The target is a bacterial PqqD family protein, or possibly one domain of it, with the sequence: MKRKESFLLQQVGDENLLVPIGAQVMDTNGIITLNASAVLIWEQLVEEKTEAELAAGLVERFDVGHDRAVADVRTFIGELRENGLLA

The starting design is an 89-residue minibinder with the sequence: SITVIELIKDILKEMLKFAKELKGEEDEGERFVDAEIFKISIKDAKKIIKKRIRRYRKSKKEDESEEDKKILDNLKDLIKSFVNNRKNQ

Here is the predicted structure of the unmutated complex.
Amino acid sequence: MKRKESFLLQQVGDENLLVPIGAQVMDTNGIITLNASAVLIWEQLVEEKTEAELAAGLVERFDVGHDRAVADVRTFIGELRENGLLA
Amino acid sequence: SITVIELIKDILKEMLKFAKELKGEEDEGERFVDAEIFKISIKDAKKIIKKRIRRYRKSKKEDESEEDKKILDNLKDLIKSFVNNRKNQ
């Protein structure tokens, strides 16, 4: 899977926001916030990635258990897909 | 310009605050990987944008004219320009 190019990650204060750009800036899913772990996944999705590759990134970066990383990646990717953020 | 960038960030911050108040923040415990969607209608977003541009124009009232009209008429383009033209800052 790979992220859509129509969203940009922007830090505003203490928040990490996905901002829709182009024709969708006013007419999309609203404002999306990401925590630090989600930002890591979003940034990796600039290229085609598998769930296993994303989970490995979480394990390496956040010292989280492998099974939890896999489960959380699946949940997050499902949410991204449902809200139209994946290509 | 730097001023336009600050206006855009201020607008995004206000839109987020408004959307959070509408949703009523359901924080049942922090998830390790989390994305939260704060929906805002186009109508409400336009109200916030218009209010902030009007306030910005008022603070610049002697120097404002064509630049402020551009911002007001083309906010979507300005947000896009802010994001697309920034490489390192």

The site combines a strand surface with a neighboring groove between helices. The binder's strand pairs with the target's through backbone hydrogen bonds, from Glu36 to target Thr33 and from Phe38 to target Ile31. Just before that strand, binder Phe32 and Val33 sit among the target's helical residues, including Ile41, Leu58, Phe62 and Phe76. The binder's first helix lies across target Val12, Val19, Ile31 and Thr33. Salt bridges join binder Lys20 to target Glu15 and binder Arg31 to target Glu79.

All structures and binding effects described here come from calculation, not from experiment. Each mutant is made from the best design so far, the incumbent, and is compared with it.

## Mutant 1: F38Y/L78F

F38Y/L78F is predicted to improve binding. On the binder's strand, Tyr38 does what Phe38 did, pairing with the backbone of target Ile31 and resting against Thr33. In the third helix, Leu78 has no lasting contact with the target, whereas Phe78 reaches target Val19 and Pro20. A broad ring suits such a nonpolar patch and may contribute, but the mutations arrive together, so neither can be given the credit. Both are carried forward in the new incumbent.

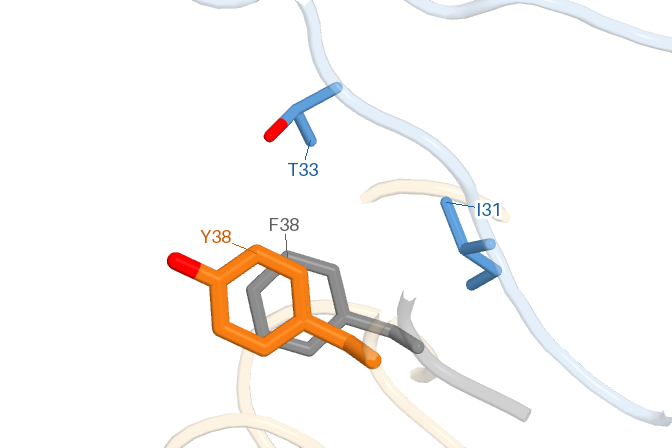
F38Y beside target Ile31 and Thr33, with the old side chain in gray, the new one in orange and the target's residues in blue. The close-ups each come from a single predicted structure, whose polar contacts are dashed; only those that persist from model to model count as bonds in the text.

## Mutant 2: I42Q

The calculation finds I42Q neutral. Position 42 lies in the binder's second helix, and neither isoleucine nor glutamine holds a steady contact with the target. That probably explains why a polar side chain can replace a hydrophobic one here. The incumbent keeps Ile42.

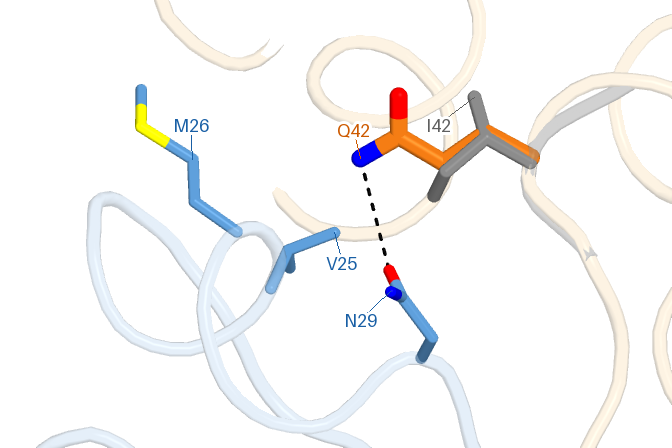
I42Q with target Val25, Met26 and Asn29, the old binder laid onto the new pose.

## Mutant 3: M15E

M15E brings a large predicted loss. Met15, in the binder's first helix, lies against target Ile31, and with glutamate there the binder can no longer be placed reliably on the target. A likely reason is that a carboxylate gives up favorable hydration when pressed against a hydrocarbon side chain and gets nothing in return. Met15 stays.

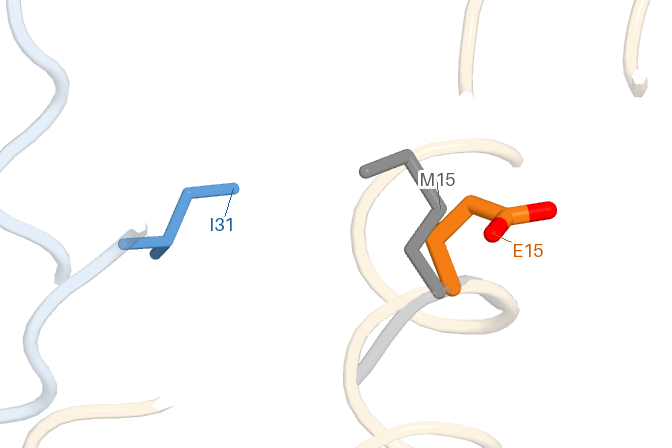
M15E next to target Ile31.

## Mutant 4: D34N/E36F/Y38K

The calculation strongly disfavors D34N/E36F/Y38K. In the incumbent, these binder residues form a run of backbone hydrogen bonds: Asp34 with target Asn35, Glu36 with Thr33, and Tyr38 with Ile31. The mutant has no well-defined bound arrangement. All the new residues could in principle make the same backbone bonds, so the side chains are the likelier cause, perhaps through loss of the ring against target Thr33 or a change in local shape. Their effects cannot be separated, and none is kept.

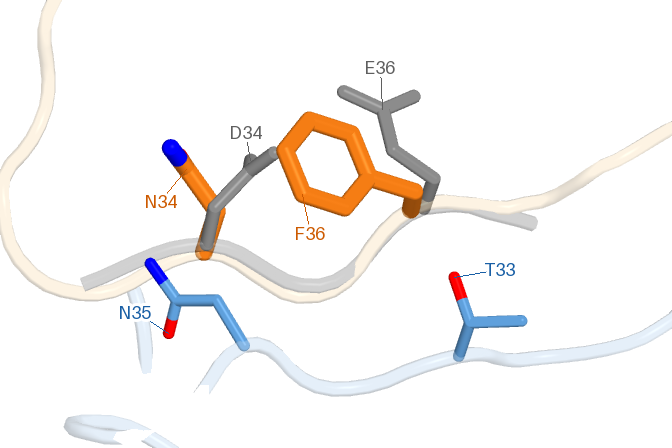
D34N and E36F with target Thr33 and Asn35.

## Mutant 5: K20T

K20T is predicted to be highly damaging. Lys20 extends from the binder's first helix to form a salt bridge with target Glu15. Threonine is short and uncharged, and its branching near the backbone suits helices poorly. The mutant's position on the target becomes uncertain, plausibly because the charge pair is gone. The incumbent is unchanged.

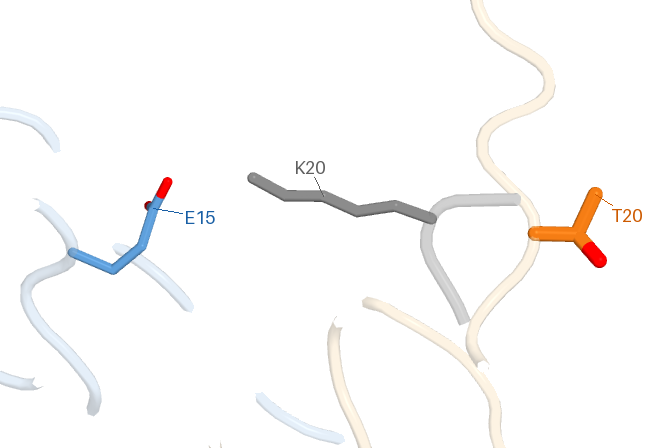
K20T near target Glu15.

## Mutant 6: F78I

F78I is predicted to be tolerated, with no clear gain or loss. Binder Phe78 touches target Val19 and Pro20, while the smaller isoleucine makes no consistent contact. The ring's packing therefore seems dispensable, which cautions against using it to explain the first mutant's gain. A visible contact need not be an important one. Phe78 remains.

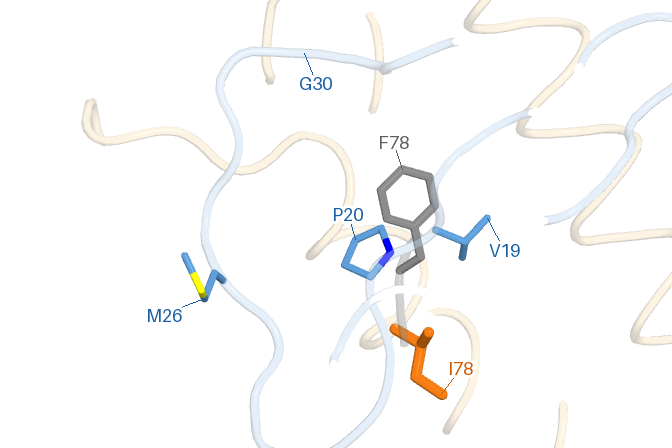
F78I with target Val19, Pro20, Met26 and Gly30.

## Mutant 7: Y38R/L75D

For Y38R/L75D, the predicted loss is large. Binder Tyr38 pairs with target Ile31 and covers Thr33, while Leu75, in the third helix, only grazes target Gln10 and Val19. With charges at both positions, the model settles on no trustworthy complex. This is the second heavy loss involving a basic residue at position 38, consistent with a preference for a ring, although both cases include other mutations. Aspartate could also destabilize the third helix. Neither mutation is adopted.

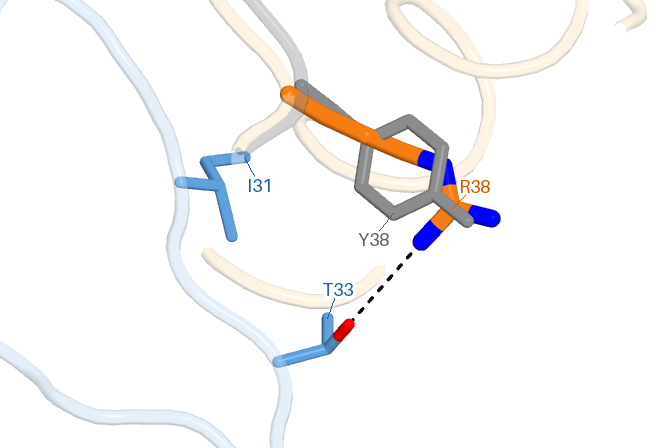
Y38R beside target Ile31 and Thr33.

## Mutant 8: K9E/K20E

K9E/K20E is predicted to impair binding. Both mutations reverse a charge on the binder's first helix, where Lys9 rests on target Val12 and Lys20 pairs with target Glu15. No dependable binding geometry emerges. Glu20 cannot form that salt bridge and may repel Glu15, yet the loss is smaller than for K20T, so charge alone does not account for its size. Both lysines stay.

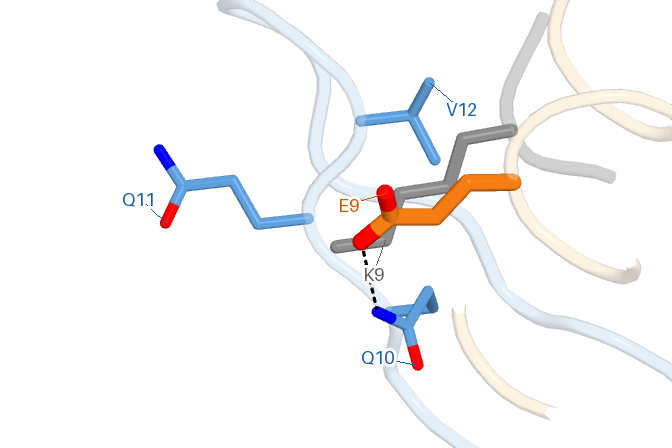
K9E with target Gln10, Gln11 and Val12.

## Mutant 9: A35R/E36P/I40R

A35R/E36P/I40R is predicted to be severely deleterious. In the incumbent, binder Ala35 touches target Phe76, and the backbones of Glu36 and Ile40 bond to target Thr33 and Asn29, respectively. The mutant cannot be docked with confidence. Proline lacks an amide hydrogen and tends to disrupt strand pairing, and Arg35 would bring a charge to a nonpolar spot. Either could matter, as could Arg40, and all are discarded.

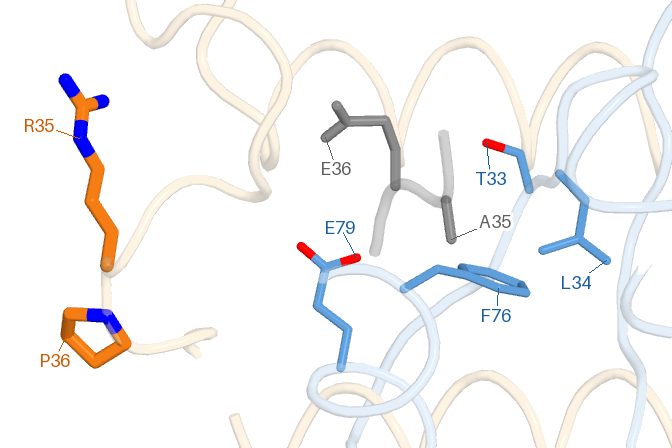
E36P and A35R with target Thr33, Leu34, Phe76 and Glu79, the mutant laid onto the earlier design's pose.

## Mutant 10: L16M

The calculation disfavors L16M. Leu16, in the binder's first helix, fits against target Glu15, Ile31 and Thr33. Methionine keeps Thr33 and reaches Leu17 but loses Glu15 and Ile31. Elsewhere, the backbone of binder Phe32 gains a hydrogen bond to target Asp72, which does not make up the difference. Both side chains are hydrophobic, so the inference is that leucine's branched shape fits better than a flexible, linear chain. Leu16 is retained.

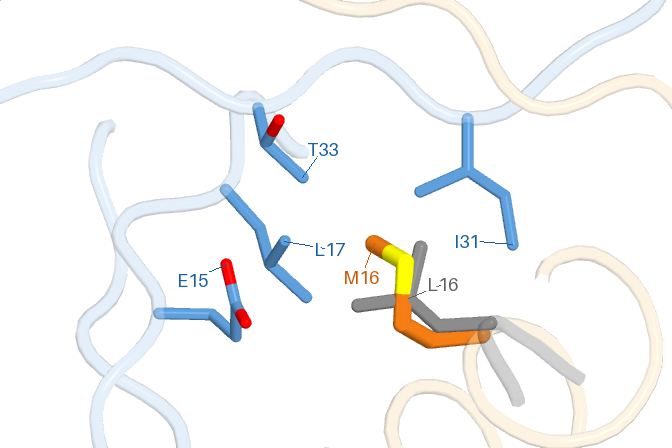
L16M among target Glu15, Leu17, Ile31 and Thr33.

## Mutant 11: K20G

K20G gives a predicted loss. Glycine removes the binder side chain that pairs with target Glu15 and may loosen the first helix, and the modelled complex is again unreliable. Every replacement tried at position 20 lacks the positive charge, and every such mutant fares worse, which points to the salt bridge. The contacts do not explain why threonine costs more than glycine. The incumbent stands.

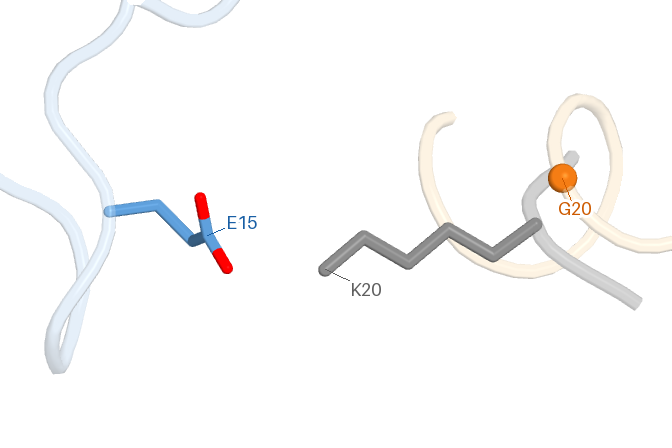
K20G near target Glu15.

## Mutant 12: A35L

A35L is predicted to be beneficial. From the binder's strand, Ala35 reaches only target Phe76, whereas leucine also meets Ile32 and Leu34. The larger side chain appears to fill hydrophobic space that a methyl group leaves empty, where the target's strand meets a helix. Because this is a single mutation, the gain belongs to it. Leu35 joins Tyr38 and Phe78 in the new incumbent.

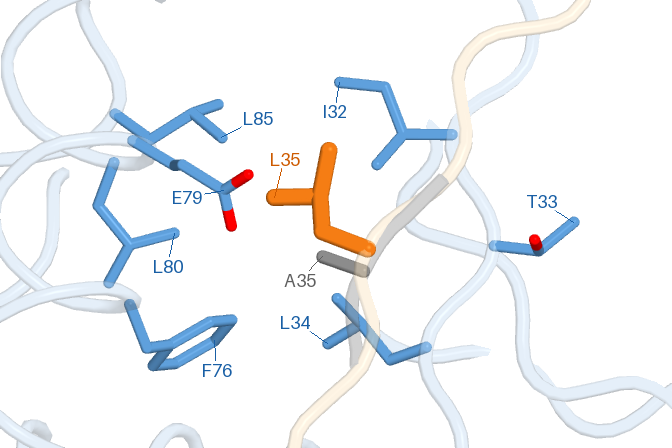
A35L amid target Ile32, Thr33, Leu34, Phe76, Glu79, Leu80 and Leu85.

## Mutant 13: K13L

Predicted binding is essentially unchanged by K13L. In the binder's first helix, lysine and leucine both lie against target Val12. The hydrocarbon part of lysine apparently serves as well as leucine, and its charge seems to matter little here, unlike at position 20. Lys13 stays.

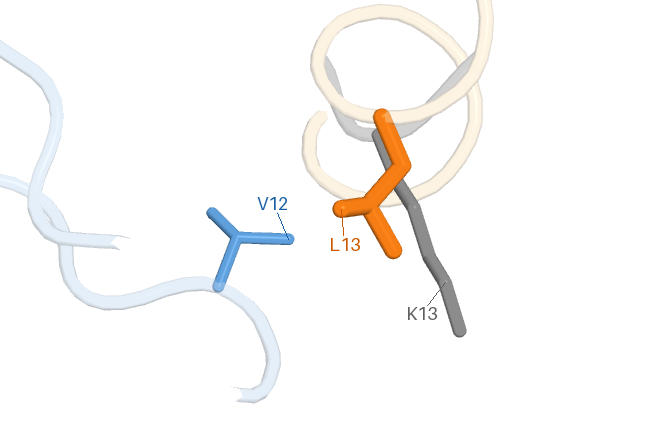
K13L next to target Val12.

## Mutant 14: I37F/F82R

I37F/F82R is predicted to be neutral. On the binder's strand, Ile37 only brushes target Thr28, Gly30, Ile31, Ile32 and Asn83, while Phe37 settles onto Gly30 and Ile32. In the third helix, Phe82 touches target Val19 and Pro20, contacts that Arg82 loses. A gain at one site may offset a loss at the other, or both may be unimportant. Neither mutation is carried forward.

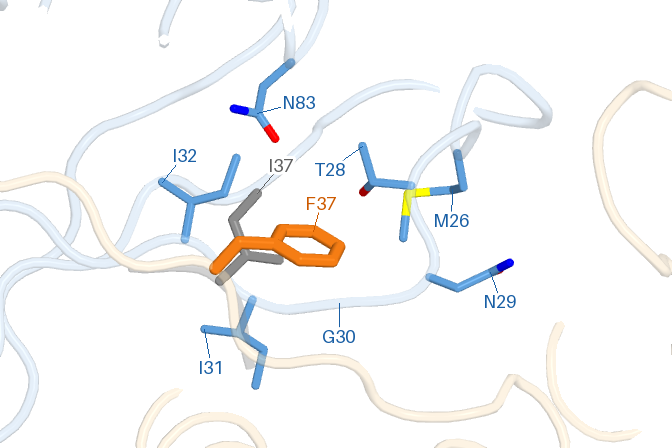
I37F with target Met26, Thr28, Asn29, Gly30, Ile31, Ile32 and Asn83.

## Mutant 15: D27E/K39E/K61Y

D27E/K39E/K61Y produces a large predicted gain. All three positions lie in binder loops. Residues 27 and 61 have no persistent target contact before or after, and Glu39, like Lys39, only skims target Asn29 and Gly30.

The differences appear elsewhere. Binder Lys9 gains a hydrogen bond to the backbone of target Gln11, Ile37 now rests on target Asn83, and Asn74 meets target Ile21, while Leu12 loses target Leu17. The mutations may act indirectly, through loop shape or the binder's reduced positive charge, but their own contacts do not explain the result, and none is tested alone. All three enter the new incumbent.

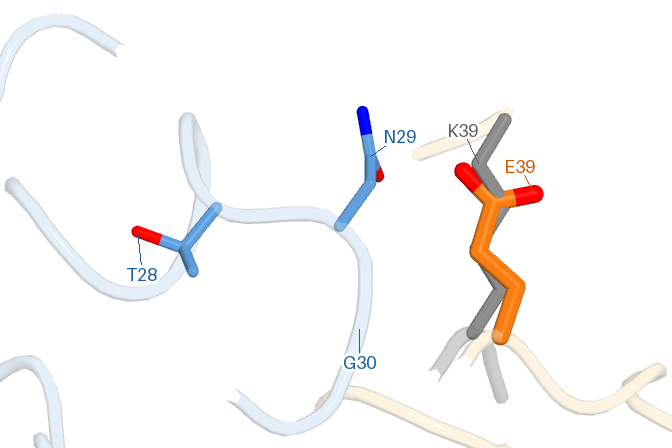
K39E near target Thr28, Asn29 and Gly30.

## Mutant 16: L35V

The calculation rates L35V about level with the incumbent. Valine on the binder's strand keeps target Leu34 and Phe76 and exchanges Ile32 for Glu79. Binder Lys87 also loses its contact with target Met26 and its hydrogen bond to the backbone of Thr28. Taken with A35L, this suggests that position 35 benefits from more hydrophobic bulk than alanine offers, without requiring leucine specifically. Leu35 is kept.

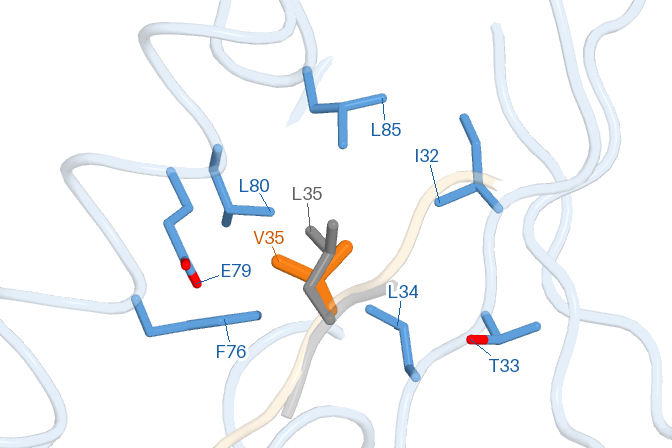
L35V amid target Ile32, Thr33, Leu34, Phe76, Glu79, Leu80 and Leu85.

## What the predictions favor

The best design overall is mutant 15, which carries D27E/A35L/F38Y/K39E/K61Y/L78F. It is strongly favored over the start by the calculation, and its interface is modelled with confidence. Its sequence is: SITVIELIKDILKEMLKFAKELKGEEEEGERFVDLEIYEISIKDAKKIIKKRIRRYRKSKYEDESEEDKKILDNLKDFIKSFVNNRKNQ

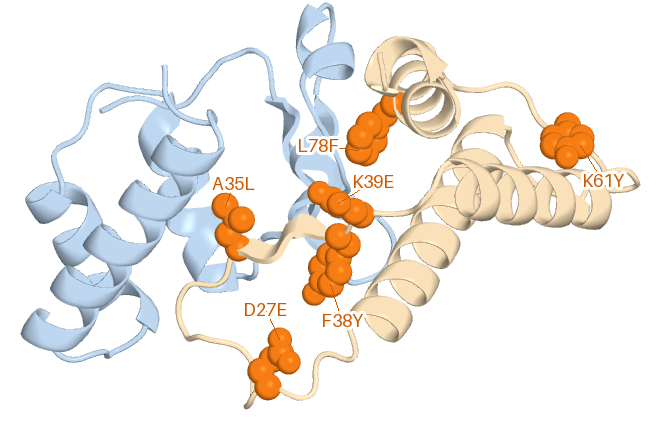
The whole final complex, with the target in pale blue, the binder in pale orange and the side chains that differ from the start as orange spheres.

The predictions favor a binder whose backbone pairs with target Ile31, Thr33 and Asn35, here through residues 38, 36 and 34. Along that strand, they favor a medium-sized hydrophobic residue at position 35, leucine or valine, facing target Leu34 and Phe76, and probably an aromatic ring at 38 over Thr33. Binder Phe32 and Val33 occupy the helical groove and Arg31 pairs with target Glu79 in both the starting and final models, although no mutant tests them.

On the binder's first helix, the calculation prefers methionine to glutamate at 15, leucine to methionine at 16, and lysine at 20 opposite target Glu15. Positions 13, 42 and 78 accept the alternatives tried. Glu27, Glu39 and Tyr61 are favored as a set, for reasons that remain unclear.

The clearest things to avoid, according to the predictions, are a negative charge against target Ile31 and removal of the lysine facing Glu15. Proline within the paired strand and basic residues at binder positions 35 or 38 also look unfavorable, though that evidence comes only from combined mutations.